The target is a bacterial CSD domain-containing protein.

Target sequence: MSDVKIDGTVKWFNPRKGYGFIATPDGRDIFVHYSSISGDGYKTLAEGDSVIFDIVEGDKGLRAENVIPKSASTTEEPVTEEQATEEVES

Starting nanobody sequence: QVQLQESGGGLVQPGGSLRLSCTASESLDDLPPMGWYRQISGKERELVARIWGDGSNTDYSDSVKGRFTITRDNTKNTVYLQMNSLKRGDTAVYYCNAILPSGYGYDDIWGQGTQVTVSS

All structures and outcomes here are computed from predictions of the binding interface, not measured.

## Candidate 1: L31M

Leu31, in the binder's CDR1 loop, only grazes the target's Trp12. What happens with L31M?

The calculation is indifferent, so the starting design remains the parent on which mutations are tried. Met31 grazes Trp12 just as lightly, which suggests that either flexible, hydrophobic side chain fits this peripheral spot.

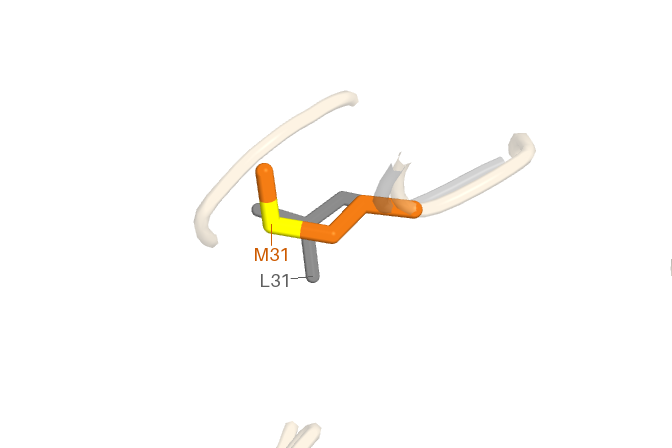
L31M, with the old side chain gray and the new one orange; target residues, blue in close-ups, are too distant to appear here. Dashes in these pictures mark polar contacts in a single prediction; only those that persist from model to model count as bonds in the text.

## Candidate 2: D107E

In CDR3, the binder's Asp107 forms a salt bridge with the target's Lys60. Does lengthening the acid through D107E matter?

The modelled interface holds level, and the parent stays. Glu107 makes only faint contact with Lys60, so the salt bridge appears dispensable, at least while a negative charge remains nearby.

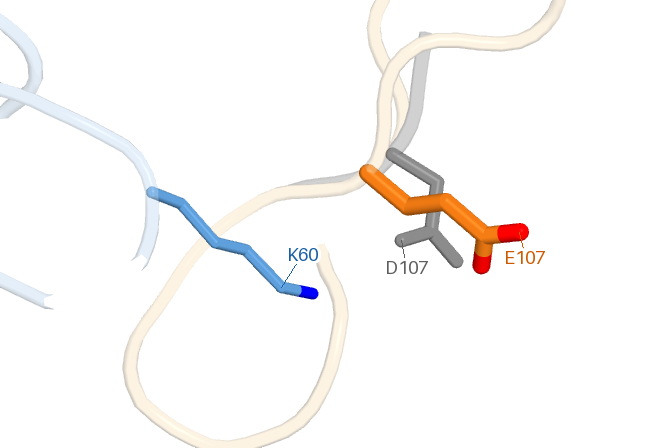
D107E, shown with the target's Lys60.

## Candidate 3: L31F and D107G

The binder's Leu31 brushes the target's Trp12, and its Asp107 pairs with the target's Lys60. How do L31F and D107G fare together?

They are strongly disfavored by the calculation and are dropped. The binder cannot be placed reliably, so its new contacts are unknown. A rigid ring may crowd CDR1, or glycine may cost CDR3 both charge and stiffness.

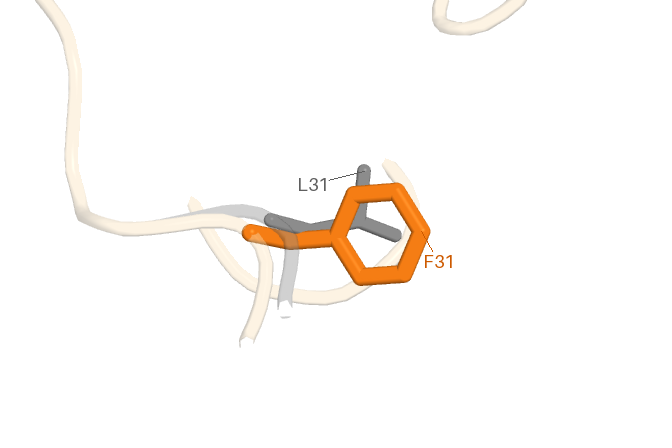
L31F laid onto the parent's pose, with no target residue near enough to draw.

## Candidate 4: G105D

Gly105 in the binder's CDR3 lies just within reach of the target's Phe31 and Arg63. What does an acidic side chain bring in G105D?

There is no appreciable change, and the parent is kept. Asp105 rests against the target's Lys60 and forms a salt bridge with Arg63. The cost of stripping water from these charges may cancel their attraction.

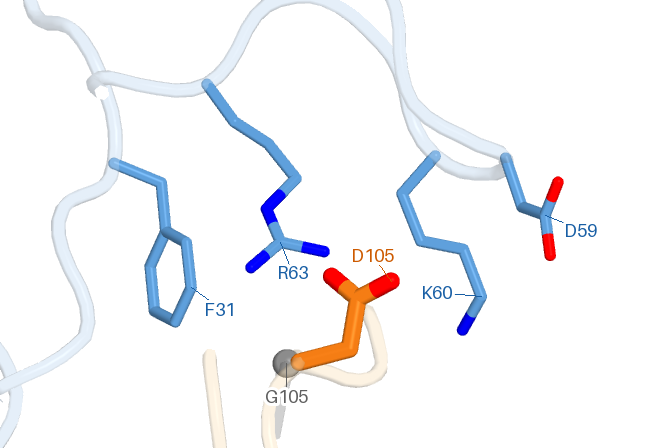
G105D, shown with the target's Phe31, Asp59, Lys60 and Arg63.

## Candidate 5: D59L

The binder's Asp59, in CDR2, makes a salt bridge with the target's Lys11 but also sits near the like charge of the target's Asp29. What follows when D59L removes both attraction and repulsion?

The modelled interface deteriorates sharply, and Asp59 stays. No dependable arrangement of the complex emerges. The attraction to Lys11 probably outweighs any penalty from Asp29.

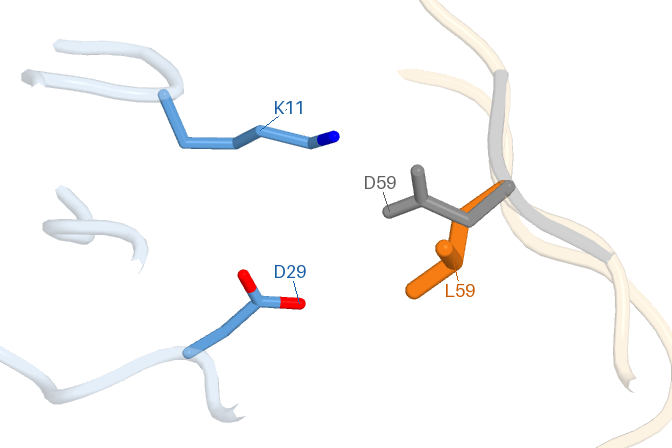
D59L laid onto the parent's pose, beside the target's Lys11 and Asp29.

## Candidate 6: N57Q and Y106K

The binder's Asn57, in CDR2, lies against the target's Lys11 and hydrogen-bonds to its backbone and to the target's Glu47. Tyr106, in CDR3, rests on the target's Phe31. What comes of N57Q with Y106K?

The calculation heavily disfavors the pair, and neither is kept. The binder's position becomes uncertain. Glutamine may overshoot the hydrogen bonds, and lysine offers Phe31 no ring, but the two effects cannot be separated.

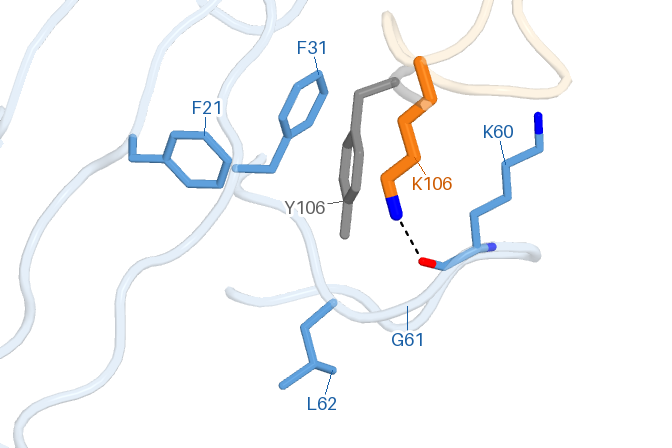
Y106K, shown with the target's Phe21, Phe31, Lys60, Gly61 and Leu62.

## Candidate 7: Y104P

Tyr104 in the binder's CDR3 leans on the target's His33, while its backbone hydrogen-bonds to the target's Arg63. How does the loop take Y104P?

The result is essentially a tie, so the parent stands. Pro104 preserves both interactions, which implies that this position does not require an aromatic ring.

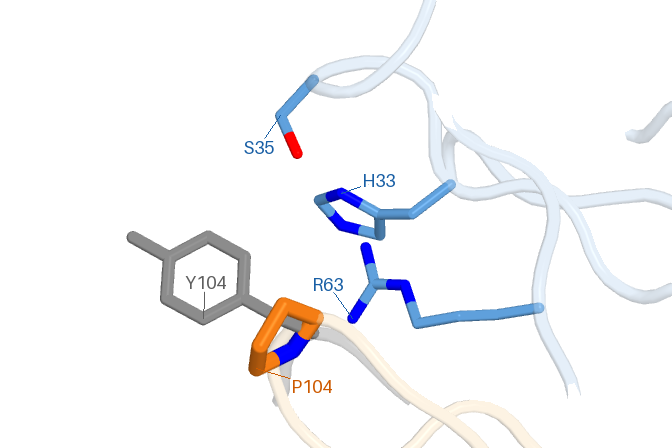
Y104P, shown with the target's His33, Ser35 and Arg63.

## Candidate 8: I99V and Y106L

The binder's Ile99, in CDR3, contacts the target's Phe21 and makes a backbone hydrogen bond to the target's Tyr19. Its Tyr106 meets the target's Phe31. What if both shrink, through I99V and Y106L?

A large deterioration follows in the modelled interface, and the parent is unchanged. The prediction settles on no trustworthy placement. Smaller side chains may cover the two phenylalanines less well, though either mutation could be responsible.

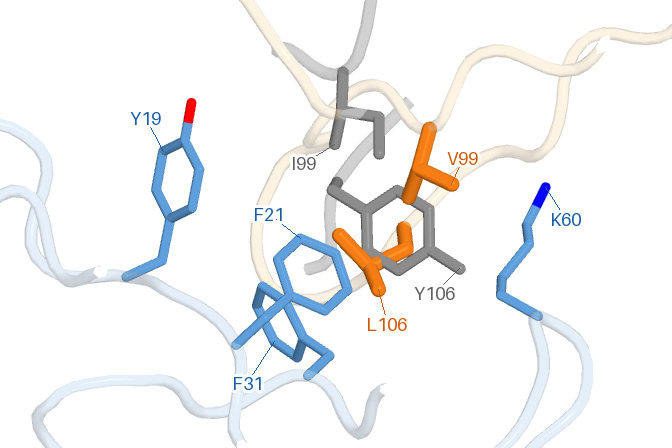
I99V and Y106L, shown with the target's Tyr19, Phe21, Phe31 and Lys60.

## Candidate 9: D54G

Asp54 in the binder's CDR2 has no consistent contact with the target. Does D54G make a difference?

It is favored by the calculation, and this candidate becomes the parent. Gly54 has no lasting contact either, so contacts do not explain the gain. Glycine may ease the turn between the binder's Trp52 and Asn57, both of which meet the target.

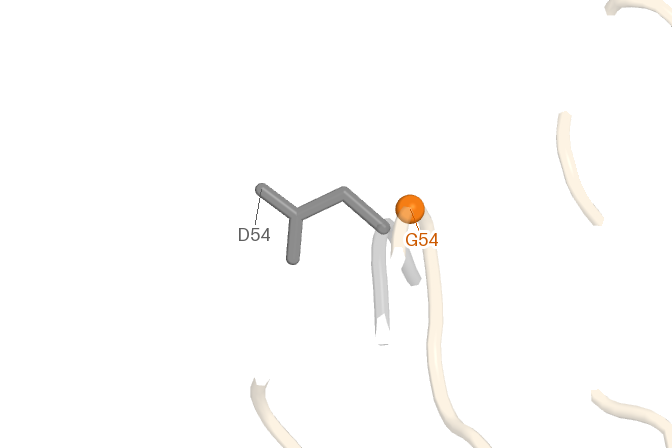
D54G, with no target residue close enough to draw.

## Candidate 10: N57S and Y106H

The binder's Asn57 hydrogen-bonds to the target's Lys11 and Glu47, and its Tyr106 lies against the target's Phe31. Where do N57S and Y106H lead?

The modelled interface deteriorates, and both are set aside. His106 still meets Phe31, but Ser57 loses the hydrogen bonds and only skims Lys11. Elsewhere, the binder's Asp30 gains a salt bridge with the target's Arg16. The missing hydrogen bonds are a plausible cause, although the smaller ring may contribute.

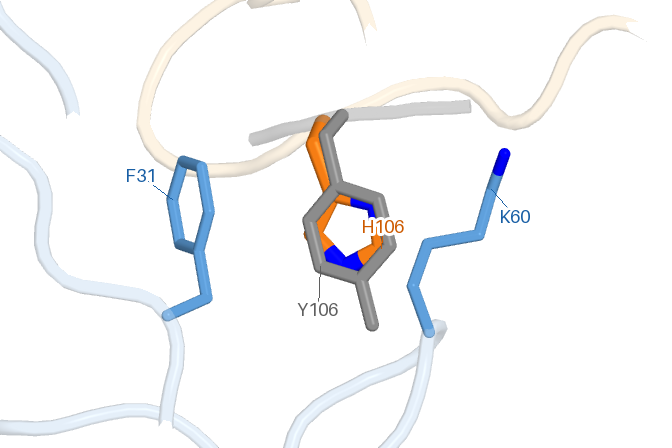
Y106H, shown with the target's Phe31 and Lys60.

## Candidate 11: R50N and T58D

In the binder's CDR2, Arg50 lightly touches the target's Asp29, and Thr58 does the same with the target's Lys11. What is the effect of R50N with T58D?

This candidate is strongly disfavored by the calculation and goes no further. Neither new residue keeps a regular contact. Such small losses hardly explain the result, but making this surface more negative near Asp29 could.

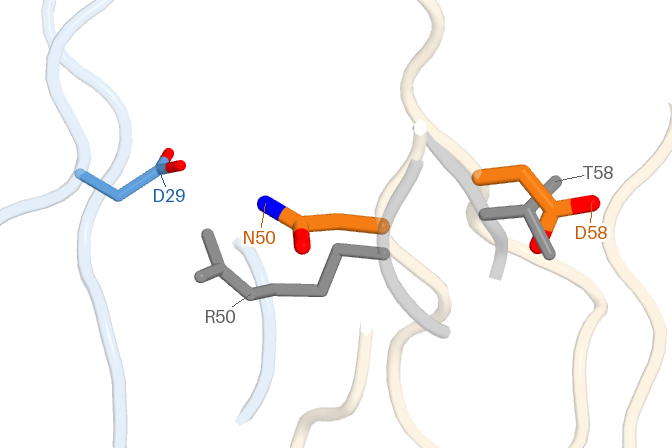
R50N and T58D, shown with the target's Asp29.

## Candidate 12: N57E and D59W

The binder's Asn57 and Asp59 both engage the target's Lys11, and Asn57 also bonds to the target's Glu47. How does this region respond to N57E and D59W?

The modelled interface deteriorates severely, so the parent remains. No reliable binding position is found. Glu57 may repel Glu47, while tryptophan adds bulk and cannot form the salt bridge to Lys11.

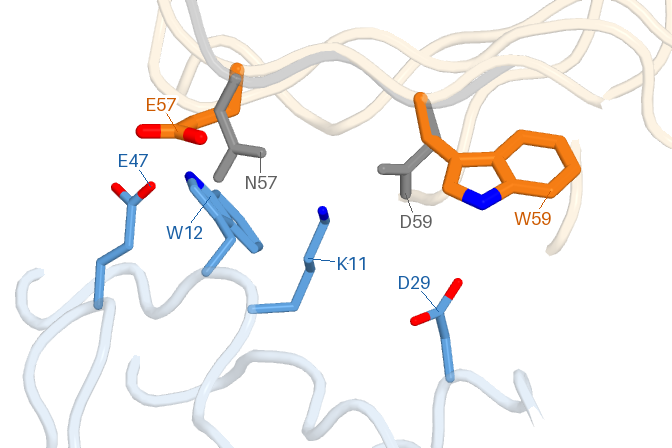
N57E and D59W laid onto the parent's pose, with the target's Lys11, Trp12, Asp29 and Glu47.

## Candidate 13: L31M and I99R

The binder's Leu31 grazes the target's Trp12. Its Ile99 touches the target's Phe21 and has a backbone hydrogen bond to the target's Tyr19. What do L31M and I99R do together?

The modelled interface improves, and both mutations enter the parent. Met31 still grazes Trp12. Arg99 lies against Phe21 without the hydrogen bond, and the binder's Pro33 loses contact with Tyr19. Since L31M alone was neutral in the starting design, I99R is the likelier contributor, perhaps because arginine's flat, positive end suits an aromatic ring.

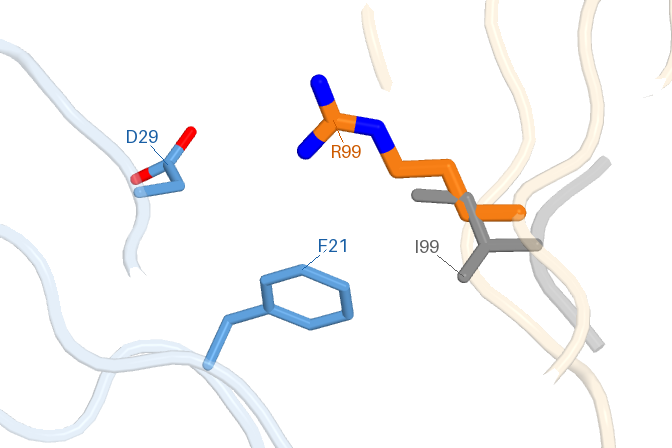
I99R, shown with the target's Phe21 and Asp29.

## Candidate 14: P32L and P33A

In the binder's CDR1, Pro32 skims the target's Trp12 and Tyr19, while Pro33 nestles against the target's Trp12 and Phe21. What happens with P32L and P33A?

The calculation disfavors them by a wide margin, and both prolines stay. The complex is too uncertain to read contacts from. Proline stiffens loops and fits well against aromatic faces, and either role may have been lost.

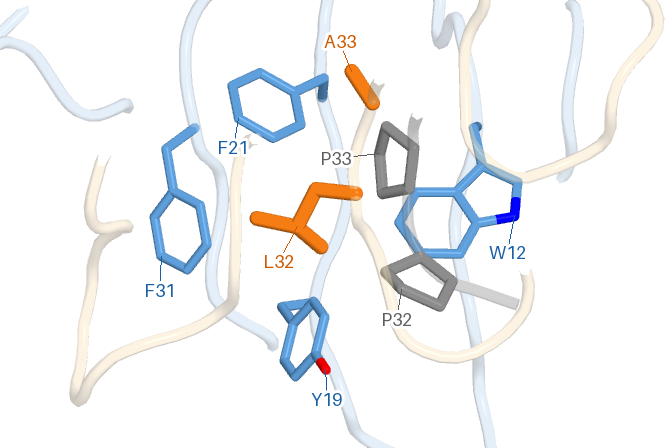
P32L and P33A, shown with the target's Trp12, Tyr19, Phe21 and Phe31.

## Candidate 15: D107W

The binder's Asp107 still forms its salt bridge with the target's Lys60. How does a large aromatic side chain compare, in D107W?

It is disfavored by the calculation and is not adopted. Trp107 finds no stable partner on the target. Because glutamate was tolerated without the bridge, lost charge or added bulk is a likelier cause than the broken bridge alone.

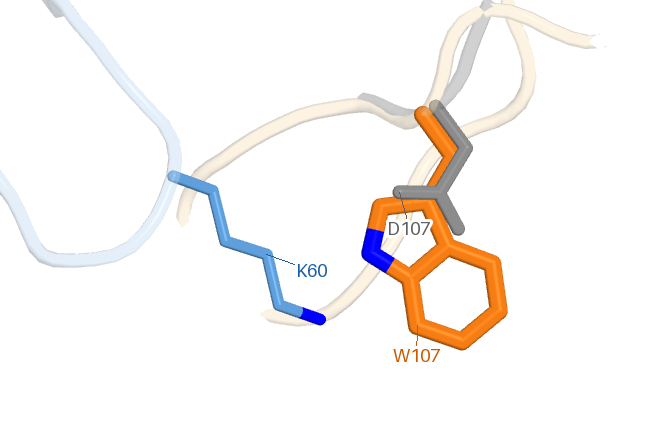
D107W, shown with the target's Lys60.

## Candidate 16: D59L

The parent now carries D54G, L31M and I99R, and its Asp59 still pairs with the target's Lys11 near the target's Asp29. What does D59L do in this setting?

Again the modelled interface deteriorates greatly, and Asp59 is retained. Leu59 makes no persistent contact. The binder's Trp52 parts from the target's Phe21, and its Asn57 no longer rests against the target's Glu47. The binder's Arg50 gains a salt bridge with Asp29, while its Asp30 trades a backbone hydrogen bond to the target's Asn14 for simple contact. Asp59 therefore seems to help seat CDR2 as a whole.

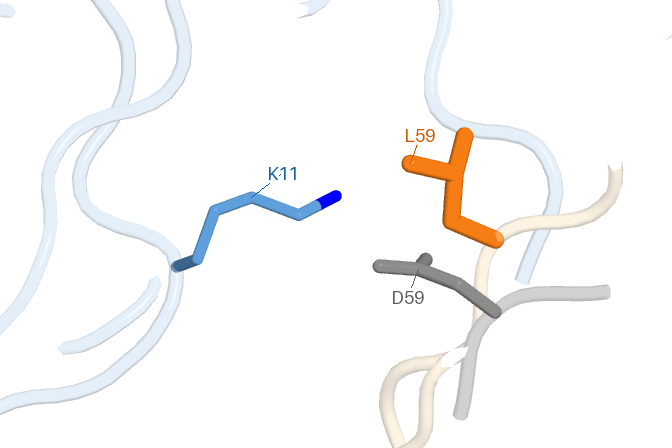
D59L, shown with the target's Lys11.

## Candidate 17: D59Y and S102V

The binder's Asp59 pairs with the target's Lys11, and Ser102 in CDR3 hydrogen-bonds to the target's Lys60. What results from D59Y with S102V?

The pair is heavily disfavored by the calculation and is discarded. Tyr59 holds no steady contact, and Val102 scarcely reaches Lys60. The binder's Trp52 leaves the target's Phe21, and its Asn57 loses a hydrogen bond to Lys11. The resemblance to D59L points toward position 59, though S102V may add to the loss.

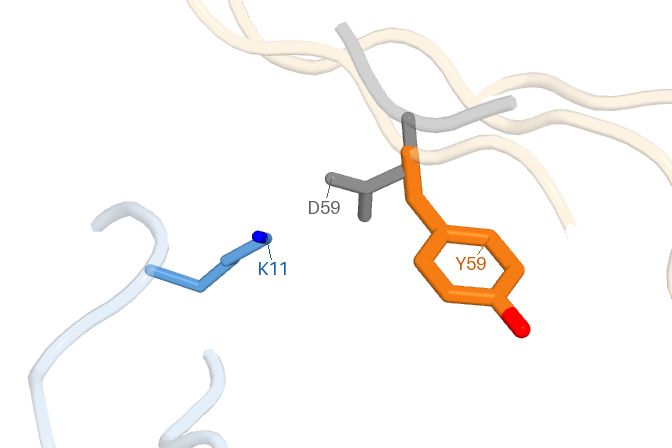
D59Y, shown with the target's Lys11.

## Candidate 18: Y104M and D108N

In the binder's CDR3, Tyr104 rests on the target's His33, while Asp108 has no regular target contact. How do Y104M and D108N fare?

The modelled interface improves, and both are carried forward. Met104 lies against the target's His33 and Arg63, while Asn108 remains without a partner. Flexible methionine may fit that surface better, or removing a charge may benefit the loop; neither mutation is tested alone.

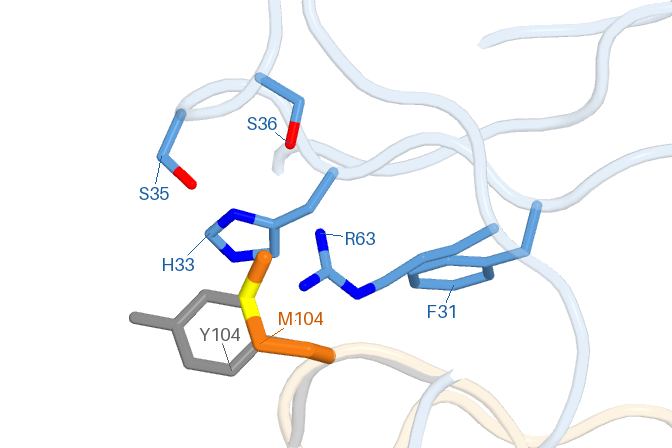
Y104M, shown with the target's Phe31, His33, Ser35, Ser36 and Arg63.

## What the predictions favor

Candidate 18 is the best design overall, carrying L31M, D54G, I99R, Y104M and D108N. The calculation strongly favors it over the start, and its interface is predicted with confidence.

Final sequence: QVQLQESGGGLVQPGGSLRLSCTASESLDDMPPMGWYRQISGKERELVARIWGGGSNTDYSDSVKGRFTITRDNTKNTVYLQMNSLKRGDTAVYYCNARLPSGMGYDNIWGQGTQVTVSS

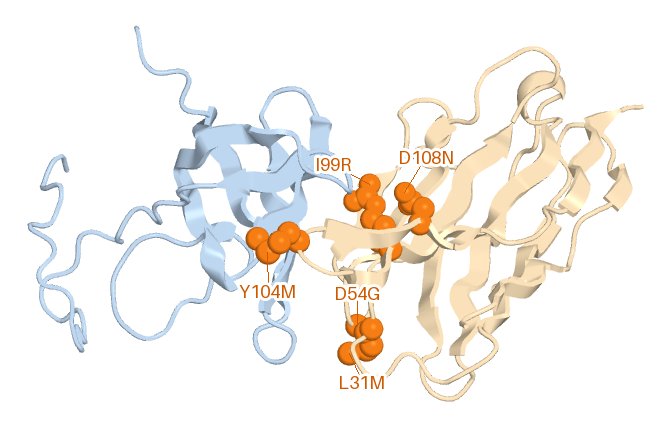
The whole final complex, with the target pale blue, the binder pale orange and side chains that differ from the start as orange spheres.

The predictions favor a binder that covers the target's aromatic patch of Trp12, Tyr19, Phe21 and Phe31 with rings and flat groups. The binder's Pro33 and Trp52 meet Trp12 and Phe21, its Pro101 meets Tyr19, its Arg99 meets Phe21, and its Tyr106 spans both phenylalanines. Trp52 and Pro101 are never mutated, so their importance is inferred from contacts alone.

Around that patch, short polar side chains are preferred. The clearest case is the binder's Asp59 facing the target's Lys11, supported by Asn57 bonding to the target's Lys11 and Glu47. Near the target's Lys60, the binder's Ser102 supplies a hydrogen bond, and either acid serves at 107. Glycine is favored over aspartate at binder position 54, while 104 accepts tyrosine, proline or methionine.

The calculations argue most firmly against hydrophobic or aromatic replacements for the binder's Asp59, and also against tryptophan at 107. On the weaker evidence of paired mutations, they discourage replacing the binder's CDR1 prolines, Asn57 or Tyr106, or making its positions 50 and 58 more negative.